Substitutions in a minibinder directed at HlyU

The target is the transcriptional activator HlyU.

Target sequence: MALGKLFGRLFGSSSSGTDKAPSPPDRSQAVEYKGFTIIPAPRPHGSQYLTAALIEKELAGETRTHDLIRADTHASADDAKAFAIQKARQVIDEQGDRLFSAG

Starting binder sequence: QSMSEEDKYLLLQLLSRYERLQAELTRVVKAAGGKETPEYNRRVDRIIREDREIKRQMRNLMGKYYRGVQ

Predicted structure:
């Protein structure tokens, strides 16, 4: 038995080793665009934020969803949100409902 | 503003790399399920670096044709 595993058992419950920093989508900042709902969800990464948003649309009584994630980073969450909305509009303009296809 | 055949091919390769890289990022983030382990962070850091490099090469290529290099 490794010494590190013993320490993990002794202090595991007080450790913050599961450093998840979930950033749930903030629907209060949702933007409507061409029948789509764009919900910014920038993801912390180090000292910056990755560009991310959830894109939704009601189709045939179902809510269809798409996760938009891009490698662009920003120093503030507000900048990341603004960029995510702009990028989502671009993707909606290019793809329309095909956005929800498996491709 | 005619782009050489070699530069057209390079641009298409850069665009393809860019698209595959964004798809890889999406898979990495979704597979993590909110757990940002050191392994996850290293993979995302590499993807960010490669994204910046692709964009740098695209800017260099476009600079040959769009800022008076004609």

All structures and effects described here come from computation, and none has been measured experimentally.

The first step makes the binder substitutions Gln22Met, Val29Ala and Ile47Thr. In helix 1, Gln22 lies against target Arg70 and hydrogen-bonds to the Ala71 backbone, and Val29 contacts target Arg43 and Ile69; Ile47, in helix 2, grazes target Ala71. Due to these changes, the predicted interaction is severely undermined. No reliable pose emerges, perhaps because a hydrogen bond and nonpolar bulk are removed together. The starting design remains the parent, the best design so far.

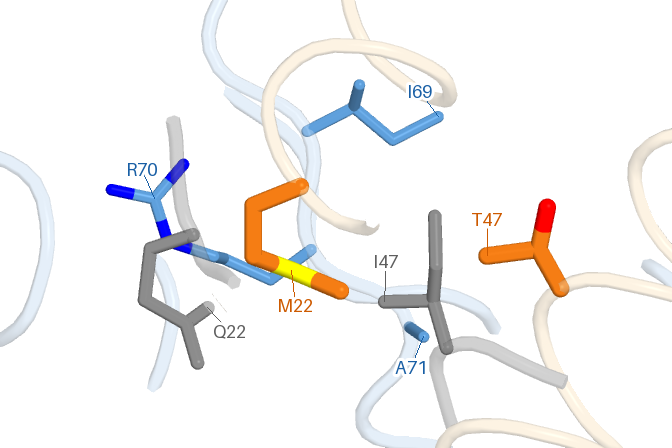
Gln22Met and Ile47Thr near target Ile69, Arg70 and Ala71, with old side chains gray, new ones orange and target residues blue. In every panel, a dashed line is a polar contact in that particular model; only those that persist from model to model count as bonds in the text.

Met3Val, Asp51Asn and Arg59Lys come next. Only Asp51, in helix 2, has steady contacts, resting on target Ala71 close to the like-charged Asp72. The substitutions boost predicted affinity, and the variant becomes the parent. Asn51 and binder Tyr18 now hydrogen-bond to target Asp72. Replacing repulsion with a similarly sized hydrogen-bond donor is the likely benefit, although it is not tested alone.

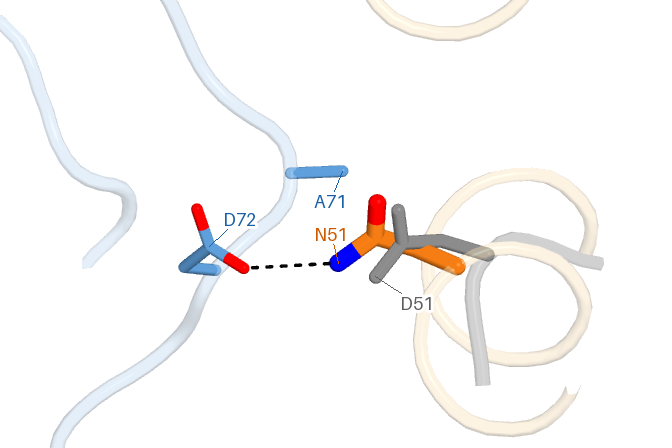
Asp51Asn beside target Ala71 and Asp72.

Gln22Glu, Asp45Ser and Lys55Asn alter the contact with target Arg70 and Ala71, a hydrogen bond from helix 2 to target His45, and a salt bridge to target Asp72, respectively. Predicted binding is lower. Ser45 keeps its bond and Glu22 pairs with Arg70, but the pose shifts, the Ala71 backbone bond disappears, and binder residues 18 and 55 lose their bonds to Asp72. The new salt bridge apparently cannot compensate.

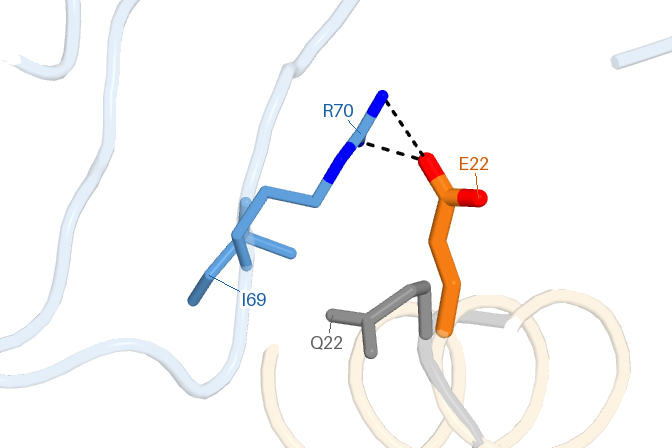
Gln22Glu near target Ile69 and Arg70, with the old binder laid onto the new pose.

The next step combines Tyr18Lys, Glu19Ser and Arg52Tyr. In helix 1, Tyr18 bonds to target Asp72 and Glu19 brushes target Arg70; in helix 2, Arg52 hydrogen-bonds to target Gln48 and Thr73. Modelled binding trails that of the parent. None of the replacements holds a steady contact, so lost polar interactions probably account for the decline.

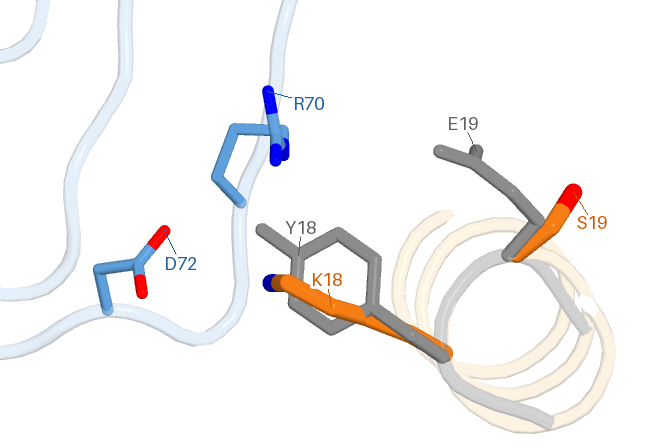
Tyr18Lys and Glu19Ser near target Arg70 and Asp72, with the old binder laid onto the new pose.

Lys30Ala, Tyr40Phe and Ile48Leu follow. Lys30, in helix 1, forms a salt bridge with target Asp67; in helix 2, Tyr40 skims target His45, and Ile48 sits against target His45, Leu50 and Thr73. Predicted engagement wanes sharply. Leu48 retains those neighbours and binder Glu36 pairs with target Arg43, but the Asp67 bridge and the hydrogen bonds of binder Arg52 vanish, plausibly outweighing the gain.

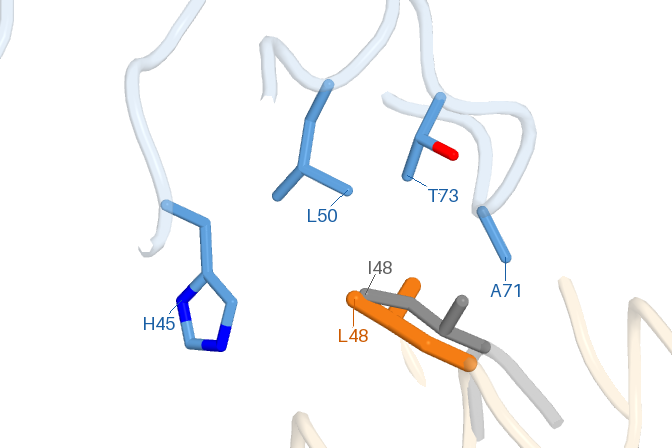
Ile48Leu among target His45, Leu50, Ala71 and Thr73.

Val44Thr, Asp45Glu and Ile48Phe change the helix 2 residues gathered around target His45. Due to this combination, the modelled interaction is badly undermined, with no dependable pose. The site may not accommodate an aromatic ring, a longer acid and added polarity at once.

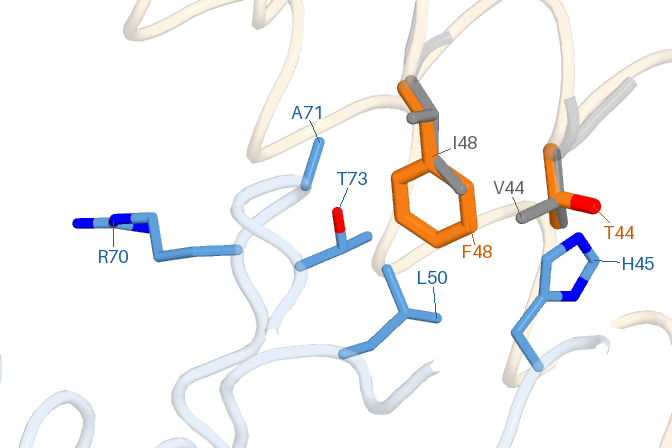
Ile48Phe and Val44Thr near target His45, Leu50, Arg70, Ala71 and Thr73, with the variant laid onto the parent's pose.

The following step makes Leu25Glu, Glu36Ile and Asn51Met. Leu25, in helix 1, covers target Ile69, Arg70 and Ala71; loop residue Glu36 grazes target Pro22 and Pro44; Asn51 bonds to target Asp72. The substitutions greatly compromise predicted affinity, and the pose becomes uncertain. Burying a charge at position 25 and removing the amide at 51 could both be costly.

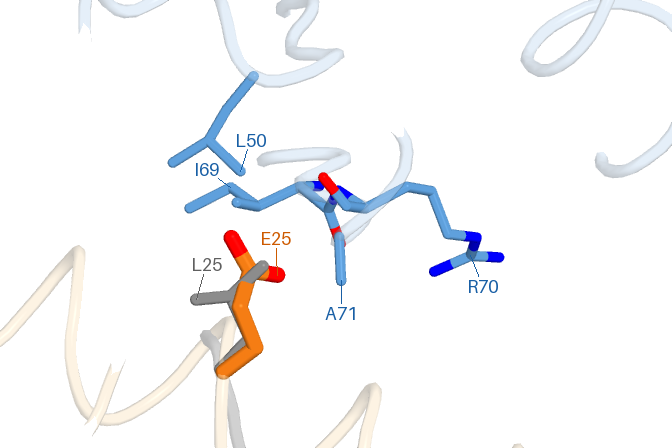
Leu25Glu near target Leu50, Ile69, Arg70 and Ala71, with the variant laid onto the parent's pose.

Gln22Met returns with Thr26Trp and Ile48Trp. Gln22 and Ile48 contact the target around Arg70 and Leu50, respectively, while Thr26, in helix 1, only brushes target Ile69. Predicted binding is much lower. No convincing pose is found, possibly because the tryptophans crowd the interface while methionine forfeits the backbone bond.

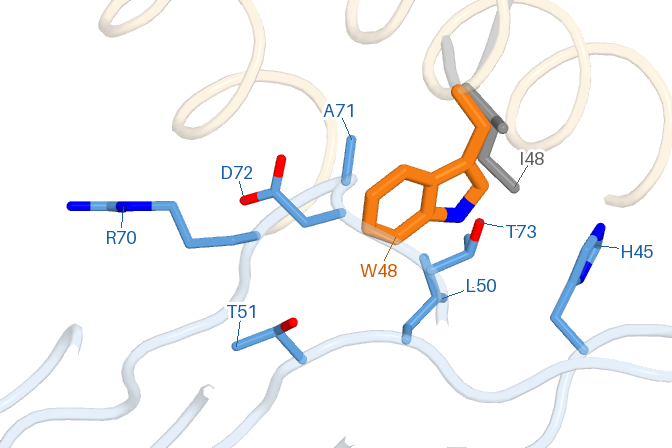
Ile48Trp near target His45, Leu50, Thr51 and Arg70 through Thr73, with the variant laid onto the parent's pose.

Asp45Lys, Asn51Asp and Arg52Gln replace the helix 2 residues that hydrogen-bond to target His45, to Asp72, and to Gln48 and Thr73, respectively. Computed binding falls far behind that of the parent. The pose shifts, these bonds and that of binder Tyr18 are lost, and Asp51 again faces Asp72. This supports the inference that an acid is unfavorable at 51.

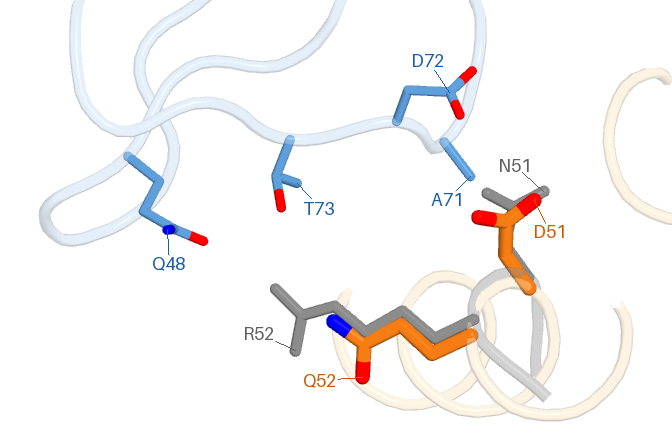
Asn51Asp and Arg52Gln near target Gln48, Ala71, Asp72 and Thr73.

Leu11Glu, Tyr18Asp and Lys55Gln are tried next. Leu11, in helix 1, has no steady contact, whereas Tyr18 and Lys55 both engage target Asp72. Predicted engagement intensifies, and this variant becomes the parent. In a shifted pose, Asp18 forms a salt bridge with target Arg70 and binder Asn51 gains a bond to the target Ala71 backbone. Glu11 makes no steady contact and Gln55 only slight ones, so the new bonds seem to more than replace the old.

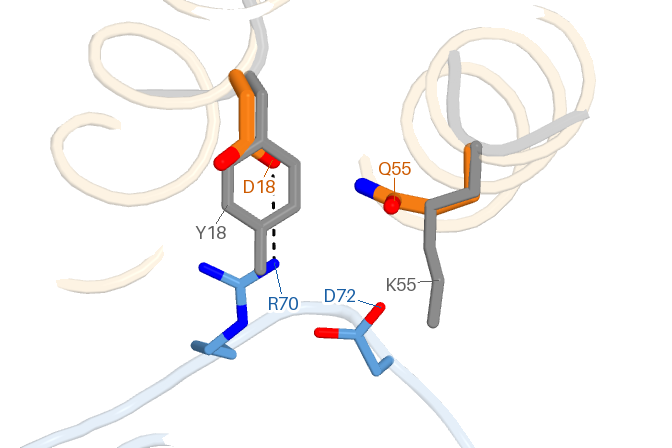
Tyr18Asp and Lys55Gln near target Arg70 and Asp72, with the old binder laid onto the new pose.

Gly33Thr, Asp45Met and Asn51His alter a loop glycine without steady contacts, the partner of target His45, and the amide linking target Ala71 and Asp72. Due to these substitutions, the predicted interaction is strongly undermined. The pose shifts, and although His51 and binder Gln55 bond to Asp72, the hydrogen bonds to His45 and from position 51 to the Ala71 backbone are gone. Their loss may explain the result, as may strain in the loop.

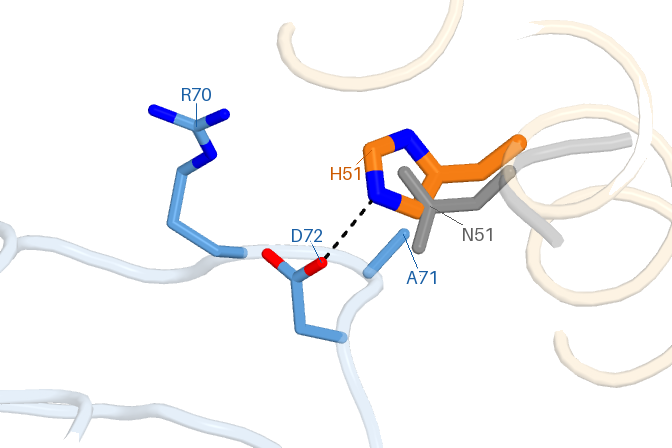
Asn51His beside target Arg70, Ala71 and Asp72.

Val29His, Lys30Arg and Asn51Leu affect the contact with target Arg43 and Ile69, the bridge to target Asp67, and the bonds to target Ala71 and Asp72. They severely compromise predicted affinity, leaving no reliable pose. Histidine may fit poorly in place of valine, and leucine's side chain cannot hydrogen-bond.

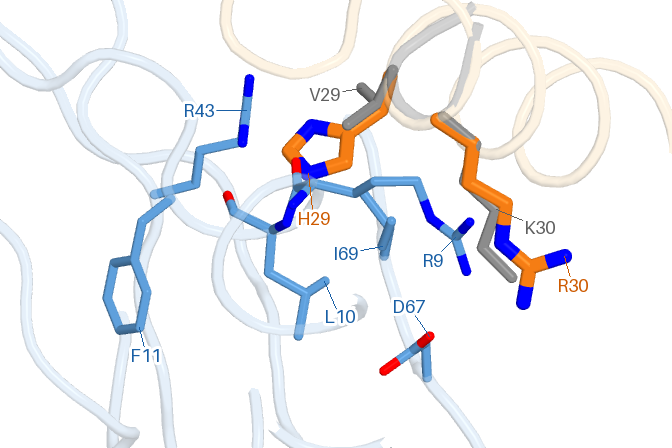
Val29His and Lys30Arg near target Arg9, Leu10, Phe11, Arg43, Asp67 and Ile69, with the variant laid onto the parent's pose.

Val29Glu, Asn51Ile and Arg52Lys revisit two of those sites and replace the arginine now bonded to target Gln48. Expected binding is far lower, and the pose is again unresolved. A charge against target Ile69 and a nonpolar group beside target Asp72 are both plausible mismatches.

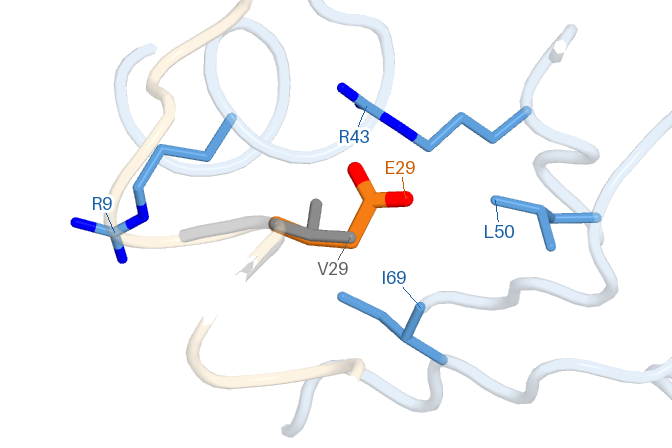
Val29Glu near target Arg9, Arg43, Leu50 and Ile69, with the variant laid onto the parent's pose.

The next substitutions are Asp18Glu, Glu36Asp and Tyr40Phe. Asp18 pairs with target Arg70, Glu36 skims target Pro44, and Tyr40 now hydrogen-bonds to target Arg43. Predicted binding trails that of the parent by a wide margin. Glu18 keeps its salt bridge, but Phe40 lacks the bonding hydroxyl, and in the shifted pose binder Lys30 loses its bridge to Asp67 and Asn51 its backbone bond to Ala71. Even conservative changes can apparently disturb distant contacts.

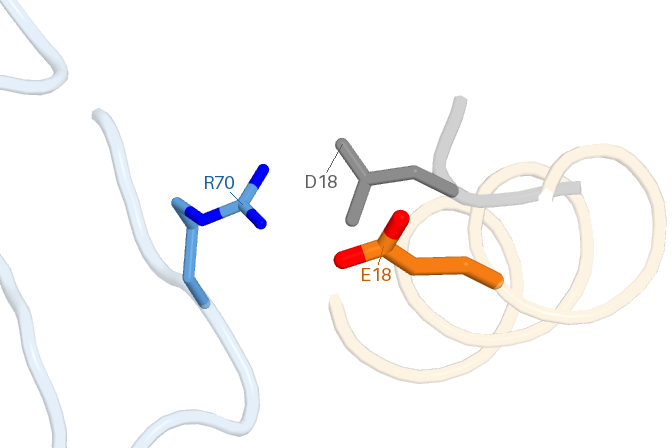
Asp18Glu beside target Arg70.

Lys35Met and Glu36Gln, in a loop with little target contact, accompany Asn51Lys at the site bonded to target Ala71 and Asp72. Modelled engagement wanes steeply. Lys51 rests on Ala71 without pairing with Asp72. As the pose shifts, binder Gln36 and Gln22 find backbone bonds to target Pro44 and Ile69, but Asp18 loses its bridge to Arg70 and Gln22 its bond to Ala71. Complementary charge at 51 seems insufficient without suitable geometry.

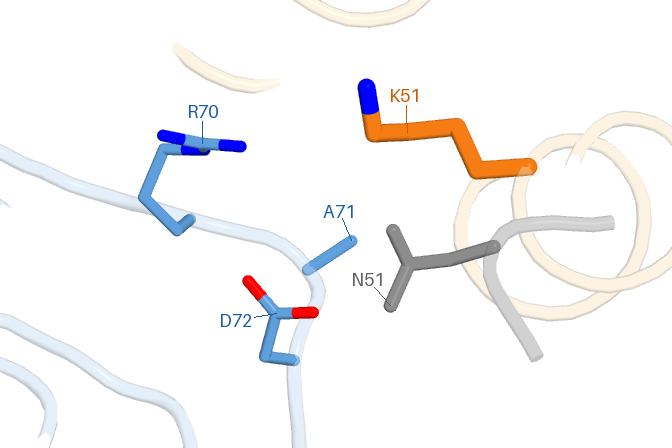
Asn51Lys near target Arg70, Ala71 and Asp72.

Asp45Pro, Ile47Leu and Ile48His change helix 2 where it meets target His45, Leu50 and Thr73 and grazes Ala71. Due to these changes, the predicted interaction is heavily undermined, and no credible pose results. Proline probably distorts the helix, while histidine brings polarity to a largely nonpolar contact.

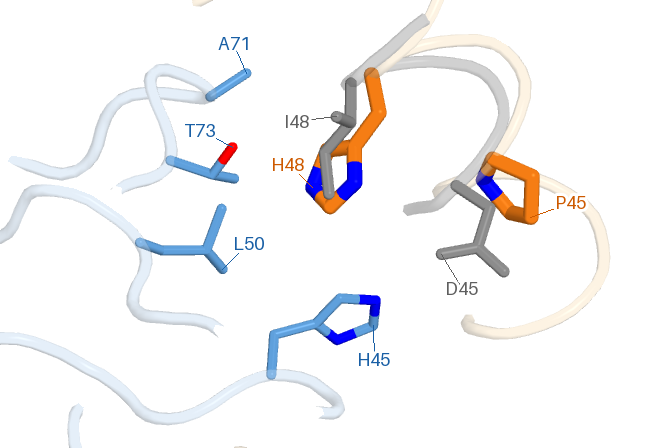
Ile48His and Asp45Pro near target His45, Leu50, Ala71 and Thr73, with the variant laid onto the parent's pose.

Lys59Arg, in helix 2, joins Arg67Pro and Val69Phe in the C-terminal tail; none of the old residues steadily touches the target. The substitutions boost predicted affinity and are retained. The pose shifts, Phe69 settles on target Leu10 and Phe11, and binder Val3, Glu11 and Leu15 meet target Leu3, Leu6 and Lys5, respectively. Recruiting the target's hydrophobic N-terminal helix is the likely gain. Arg59 and Pro67 make no steady contact, though proline could help position the tail.

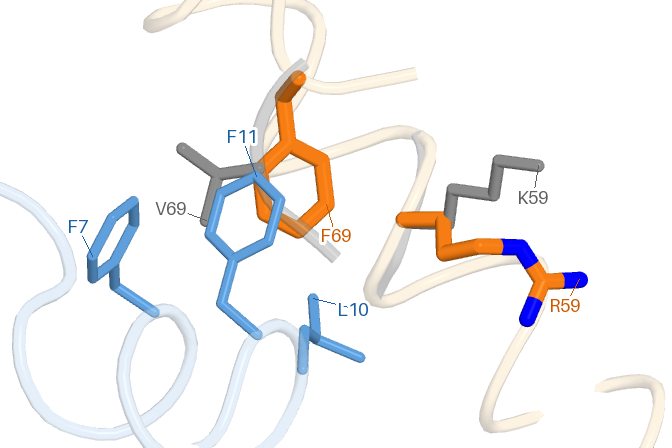
Val69Phe and Lys59Arg with target Phe7, Leu10 and Phe11, and the old binder laid onto the new pose.

This variant is the best overall, with a confidently modelled interface and predicted binding far above that of the starting design. It carries Met3Val, Leu11Glu, Tyr18Asp, Asp51Asn, Lys55Gln, Arg67Pro and Val69Phe, with position 59 restored to arginine.

Final binder sequence: QSVSEEDKYLELQLLSRDERLQAELTRVVKAAGGKETPEYNRRVDRIIRENREIQRQMRNLMGKYYPGFQ

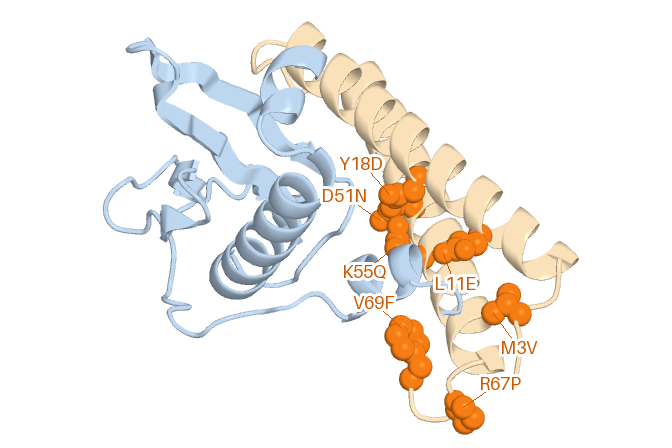
The final complex, with the target pale blue, the binder pale orange and side chains that differ from the start as orange spheres.

The predictions favor a binder that covers two target surfaces. Over the strands and adjoining loop, they favor aliphatic side chains at binder positions 25, 29, 44 and 48, against target Ile69, Ala71, His45 and Leu50. Polar residues surround these: amides at 22 and 51 for the target Ala71 backbone, the latter also for Asp72; aspartates at 18 for Arg70 and Arg9 and at 45 for His45; lysine at 30 for Asp67; and arginine at 52 for Thr73. Over the target's N-terminal segment, they favor hydrophobic residues at binder positions 3, 15, 58, 61, 62 and 69, covering Leu3, Leu6, Phe7, Leu10 and Phe11.

Because substitutions were always combined, individual effects remain inferences. With that caveat, the predictions argue against charge at binder positions 25 and 29, rings at 48, proline within helix 2, removal of the Tyr40 hydroxyl, and replacement of Asn51 by an acidic, nonpolar or larger side chain.